The target was a metallophosphatase from an unclassified Caudoviricetes virus.

Target sequence: MKHYPNGRNRFADVDELDEHMIAEWNARIGRKDRVYHVGDFGGWDIEKSTKVLRRLNGQKFLVPGNHDKKHIKDEKFRSQWSMIYPYSYAEISCEGQSIVLCHFPIWEWMQIHRGWWHIHGHVHGKPTGIPGKILDVGVDGHNLLPWSWEEVVEHMANRPTRTHHEH

Starting minibinder sequence: MFFEQQSGNALKRIEIMKRYIIRKKRGDLEGEEAEELEKEAMKILKRIKGSNMYKKFMRLLNQ

A model of the two together, with the target as the first chain:
């Protein structure tokens, strides 16, 4: 018979999974770090999602996904974000690199032939077959953890810049 | 700087894992809903194998 802390609360220890995720996030991400979420933030329980979000380090930017609509209407949820982009698409610059953020994978993106990167989610780690400097940053394929800038840079360095004028 | 899609997907995945552990410890794994939950939990487990989260999950499941 396995025992649990505090007797009658035998299943409270499954909440250790939540605490573990928060601890691993905060060990990697500092309070001043910028974190771009490419959509679909939030579990089924918006209040729990907001409480977890408040405990996670970082200045958080949301590029909305198709399941964020209800959550972004909630004031407590919204207040946790440094910015919520108006569309599922954004163009940003990081360390001099231009990046197209979109919740959905795009076959062809802004300035693809000039080495712009595309970062997306939505497909939950399933291969897209899209060539070029593109990355699915879904946590499902990354041990439920965010991608660091260094990991993104390494991934993109291993992918060719795509051109349509090979002819 | 950090990029991710879905800390909320992480929350959803964790919730699936927690529900599975609870049902398994109750012996409540019969029926189509329980079978679908088990399928989803196993899919998550496969994708995170070797991680610290996997080790935590397996410890909780086996205690």

All structures and outcomes described here were computed, and none was measured experimentally.

The first mutant was E4F+N9D. Binder E4, in the N-terminal strand, had lain against target W25, H37 and P146, and loop residue N9 had hydrogen-bonded to target H124. Predicted affinity increased greatly relative to the starting design, and this mutant became the baseline. D9 kept the hydrogen bond, while F4 entered a hydrophobic target pocket lined by Y36, I92, L101, I119, V137 and W149. Binder F3 had previously filled this pocket, so the strand had slipped by one residue. That new register probably helped, although neither mutation was tested alone.

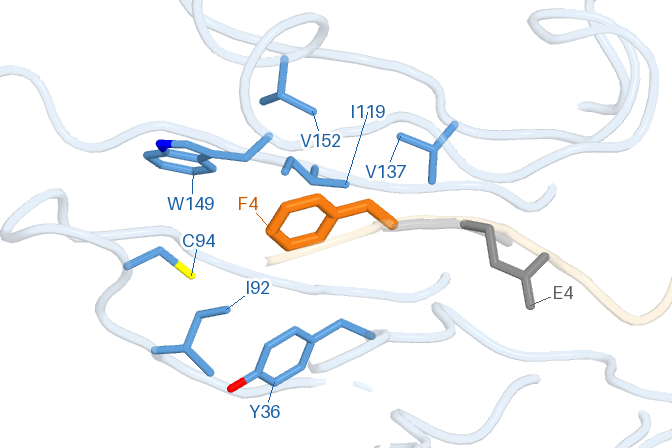
E4F with target Y36, I92, I119 and W149, showing the old side chain in gray, the new one in orange and target residues in blue. Here and below, any dashes link polar atoms that lie close in one sampled model; only those that persist from model to model count as bonds in the text.

Q5I changed a strand residue that paired with the backbone of target Y36 and V38 and rested on P146. The prediction was no real effect on binding. I5 only grazed these residues, and new hydrogen bonds from binder G8 and K12 may have offset the lost pairing.

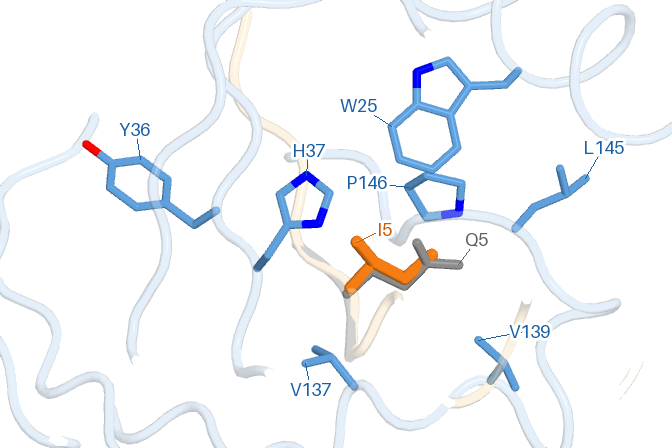
Q5I near target W25, Y36, H37 and P146.

In D9R+K18P, binder D9 had bonded to target H124, and K18, in the first helix, had formed salt bridges with target D15 and D18. The pair left a far weaker predicted binder, for which no reliable pose emerged. Proline likely disrupted the helix as well as removing the charge, but arginine may also have contributed.

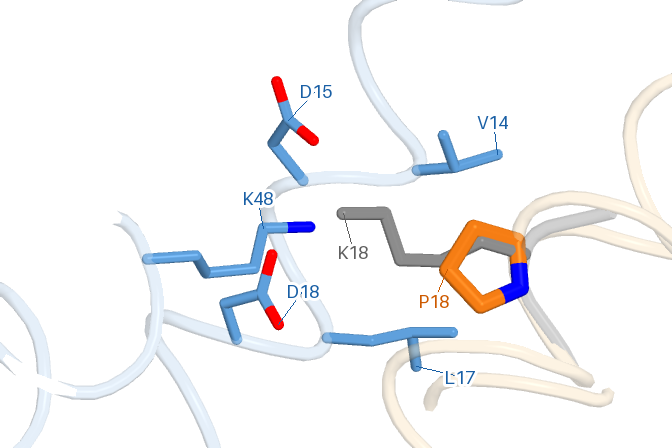
K18P overlaid on the earlier pose, with target V14, D15 and D18.

F2Y+Q6E altered binder F2, which touched target R34, C94, E95 and W149, and Q6, which bonded to the backbone of target H122 and V137. Modelled affinity was maintained. Y2 added target Y36 to its neighbours, and E6 kept its hydrogen bonds despite approaching the like-charged target D136. The interface was apparently little disturbed.

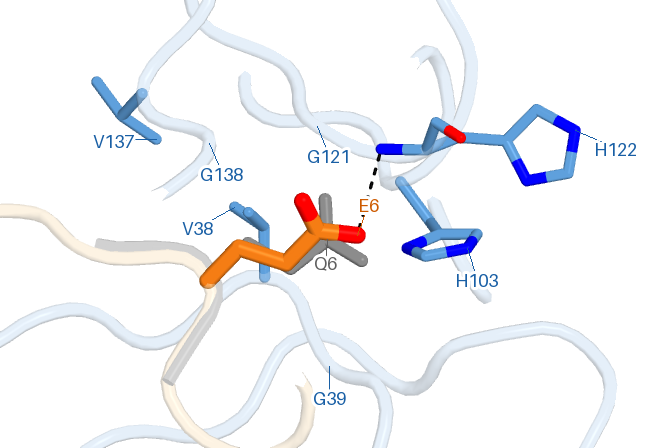
Q6E near target G121, H122 and V137.

M1V+K25P replaced the terminal M1, which lay on target D33 and E150, and helical K25, which touched target F11. Binding was predicted to be reduced. V1 retained only backbone pairing with target R34, and P25 made no stable contact. Either the lost packing or proline's strain on the helix could have been responsible.

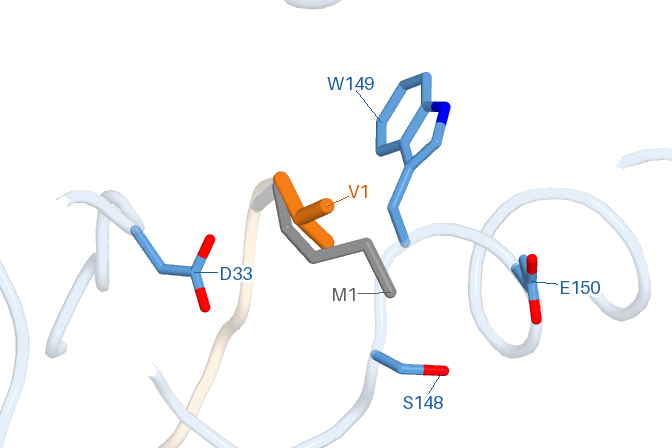
M1V near target D33, W149 and E150.

Q6Y placed a ring where binder Q6 had touched target G39 and G121 and bonded to H122 and V137. The result was an equally good binder in the model. Y6 spread across target V38, D40, H103 and H124 but gave up the hydrogen bonds, plausibly an even trade.

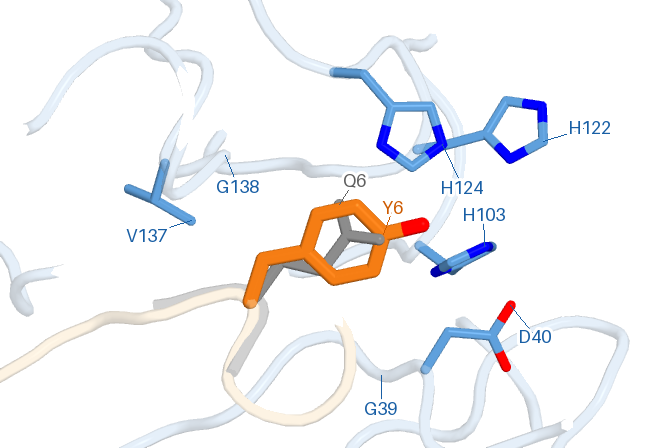
Q6Y among target G39, D40, H103, H122 and H124.

F4I+K18I replaced both the binder's pocket phenylalanine and the lysine bridging target D15 and D18. Computed affinity decreased sharply from the baseline. I4 stayed in the pocket but no longer reached target I92, W149 or V152, while I18 lay on target V14 and L17 without salt bridges. Poorer filling and lost charge pairing were both plausible causes.

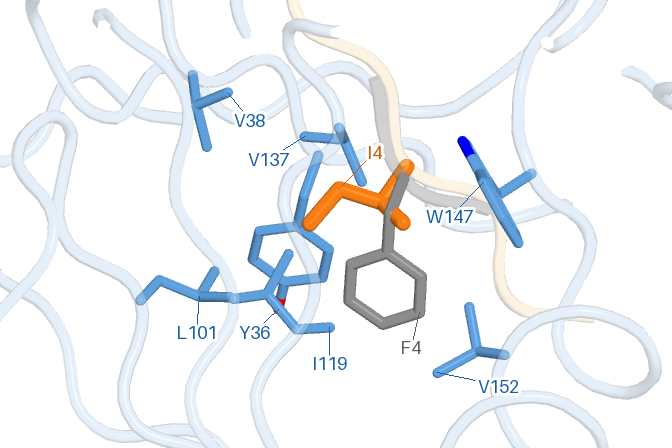
F4I with target Y36, L101, I119 and V137.

D9S shortened the binder loop residue that bonded to target H124. The model indicated essentially unchanged binding. S9 made only marginal contact there, suggesting that this hydrogen bond mattered little.

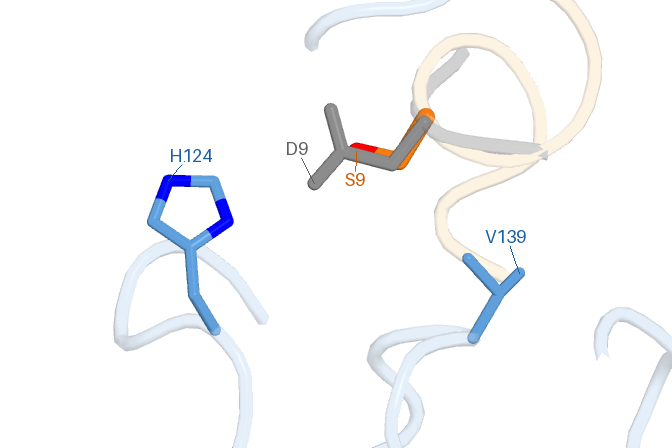
D9S near target H124 and V139.

I14L+N52V changed binder I14, seated on target L17, D18 and M21, and N52, which hydrogen-bonded to target E24 from the third helix. A much weaker binder was predicted. L14 kept the same neighbours, whereas V52 touched the carboxylate-bearing E24 without bonding to it. The lost polar partner or leucine's different shape might have mattered, though the contacts did not readily explain so large a drop.

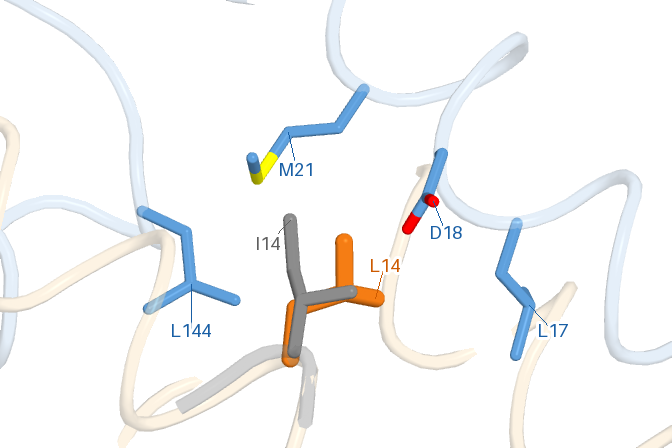
I14L against target L17, D18 and M21.

F4E+K25E restored glutamate in place of the binder's pocket phenylalanine and reversed the charge of the residue touching target F11. Predicted affinity fell far below the baseline. E4 returned to target W25, H37 and P146, and E25 had no persistent contact. The strand had resumed its starting register, probably because burying a carboxylate in the pocket was costly.

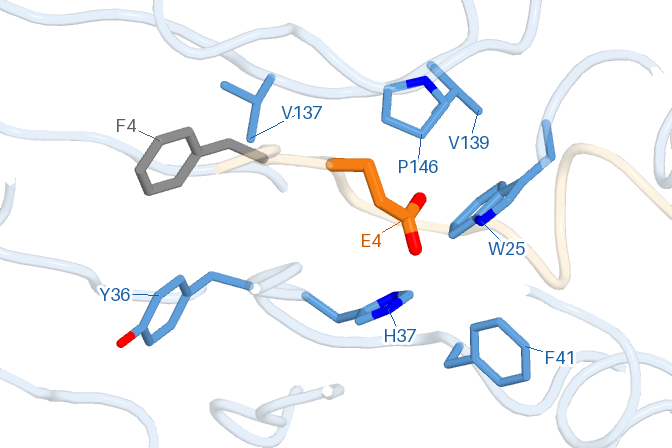
F4E with target W25, Y36, H37 and P146.

F4W+I14F enlarged the pocket residue and the helix residue resting on target L17, D18 and M21. Binding was strongly reduced in the prediction. W4 reached target C94 and S148 but lost I92, L101 and V137, while F14 kept the same partners. Tryptophan may have been too bulky to seat deeply, although crowding by F14 could not be excluded.

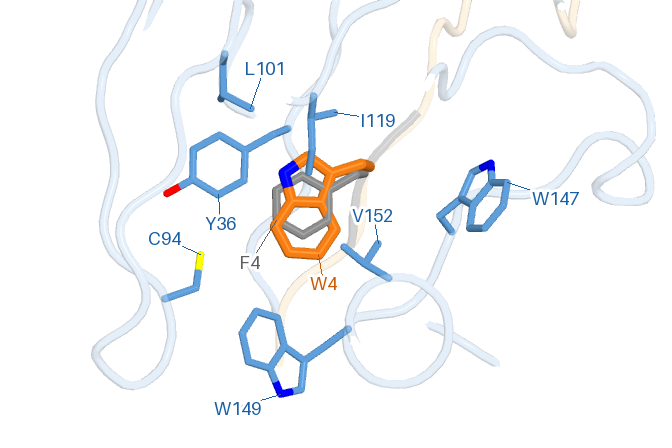
F4W with target Y36, C94, I119 and W149.

S7G removed a binder loop side chain that hydrogen-bonded to target H37 and touched F41. It gave a stronger predicted binder and was carried forward as the baseline. G7 scarcely contacted the target, so the contacts did not account for the gain. Glycine's flexibility may have eased the turn from strand to helix.

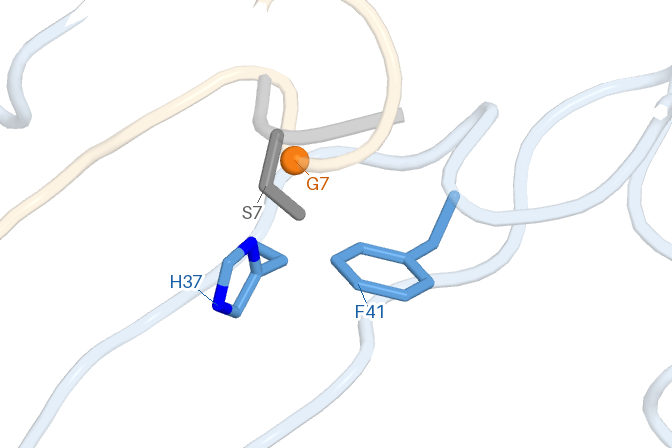
S7G beside target H37 and F41.

F4S replaced the ring enclosed by target Y36, I92, L101, I119 and W149. Modelled affinity decreased greatly. S4 left the pocket and paired with target Y36 and V38, as E4 had. This single mutation suggested that the baseline's register depended on a sizeable hydrophobic residue here.

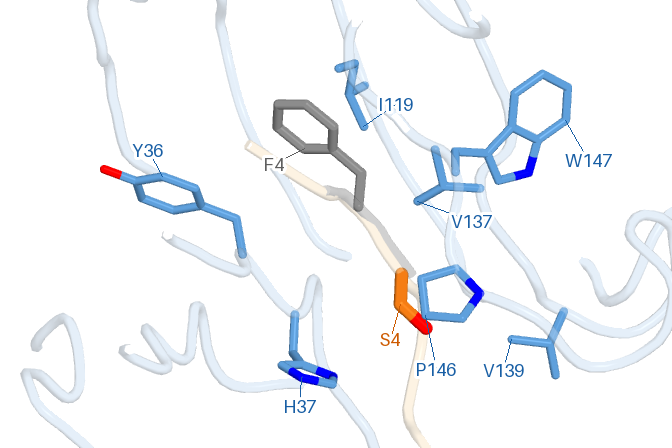
F4S with target Y36, H37, I119 and P146.

F4D+I48V changed the same pocket residue together with I48, which lay on target N143 and L144 from the second helix. The predicted effect was a large loss of binding. The pose shifted, D4 moved to target W25, H37 and P146, and V48 lost N143. The F4S result suggested that removing the ring could have been sufficient.

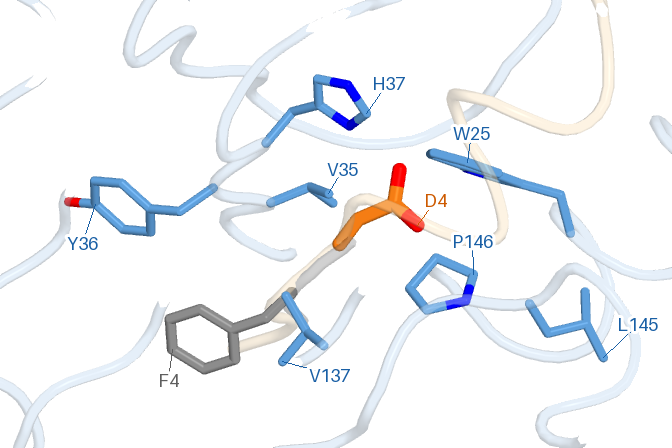
F4D with target W25, Y36, H37 and P146.

Q5I+Q6L replaced binder Q5, paired with target Y36 and V38, and Q6, bonded to target H122 and V137. The model returned a stronger binder, which became the baseline. The strand slipped another residue. I5 now occupied the pocket, L6 covered target W25, H37, V139 and P146, and F4 moved onto target R28, I29 and V35. Hydrophobic residues thus filled consecutive sites along the strand, the likely benefit. Q5I alone had been neutral before S7G, so it probably needed L6, G7 or both.

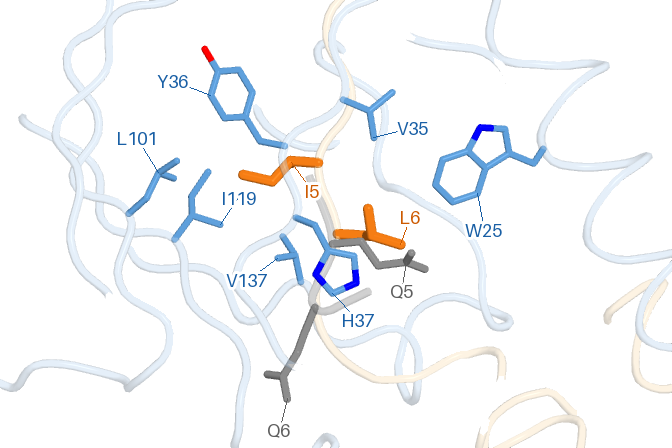
Q5I+Q6L with target W25, Y36, H37, L101 and I119, the old binder overlaid on the new pose.

K18Y replaced the binder lysine that touched target V14 and L17 and bridged D15 and D18. Computed affinity decreased steeply. The pose shifted, Y18 moved to target L17, H20 and E24, and binder G7 and D9 lost backbone bonds to the target. The salt bridges had probably held the helix in place, consistent with the double mutants containing K18P and K18I.

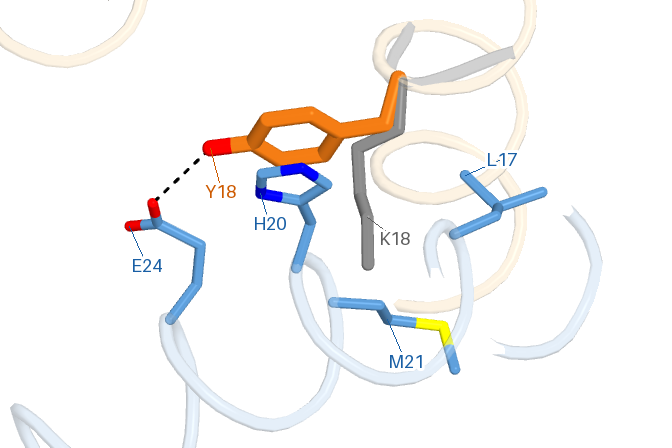
K18Y with target L17, H20 and E24, the old binder overlaid on the new pose.

F4Y added a hydroxyl to the binder ring now resting on target R28, I29, D33 and V35. No appreciable change in binding was predicted. Y4 kept most of this packing and hydrogen-bonded to the backbone of target R28, so this site seemed to accept either ring.

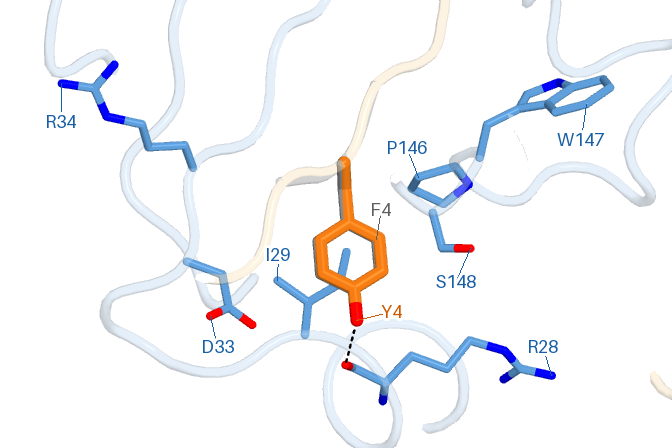
F4Y near target R28, I29, D33 and P146.

I5M+R47K changed binder I5, in the pocket, and R47, which lay on target G125 and D140. The pair left a weaker predicted binder. K47 formed a salt bridge with D140 but lost G125, and M5 moved out to target W25, H37 and P146. The strand had slipped back, perhaps because flexible methionine held the pocket less well than branched isoleucine, though the two mutations were not separated.

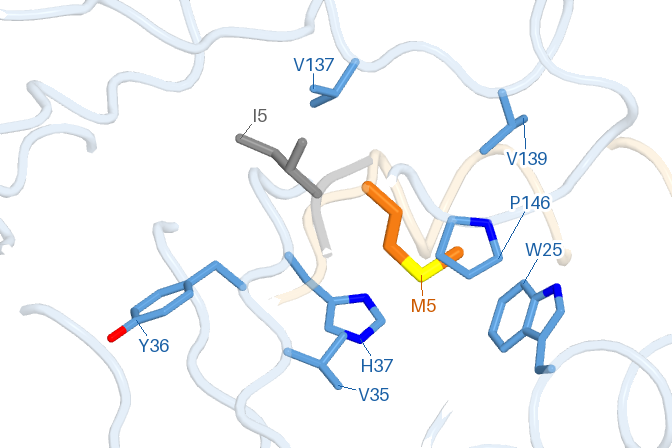
I5M with target W25, Y36, H37 and P146, the old binder overlaid on the new pose.

The best design carried E4F+Q5I+Q6L+S7G+N9D. It was predicted to bind far better than the starting design, with a confidently modelled interface.

Final sequence: MFFFILGGDALKRIEIMKRYIIRKKRGDLEGEEAEELEKEAMKILKRIKGSNMYKKFMRLLNQ

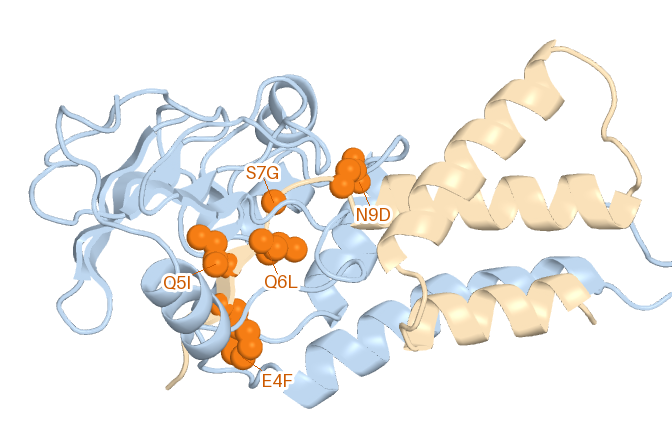
The final complex, with the target in pale blue, the binder in pale orange and side chains differing from the start as orange spheres.

Overall, the predictions favored a hydrophobic binder strand paired with the target backbone at R34, Y36, V38 and W147. In the final register, this meant an aromatic ring at binder position 4 against target I29 and V35, isoleucine at 5 in the L101, I119 and V137 pocket, and leucine at 6 on target W25 and P146. Glycine was preferred to serine at binder position 7, while position 9 had tolerated serine.

On the binder's helices, the predictions favored lysine at 18 facing target D15 and D18. Less directly, they supported keeping I14 on target L17 and M21 and a hydrogen-bond donor at 52 for target E24. They argued against small polar or acidic replacements for the pocket residue and, from double mutants only, against tryptophan there or proline in the first helix. Because strand mutations could change the register, each was best judged by the site its side chain actually reached.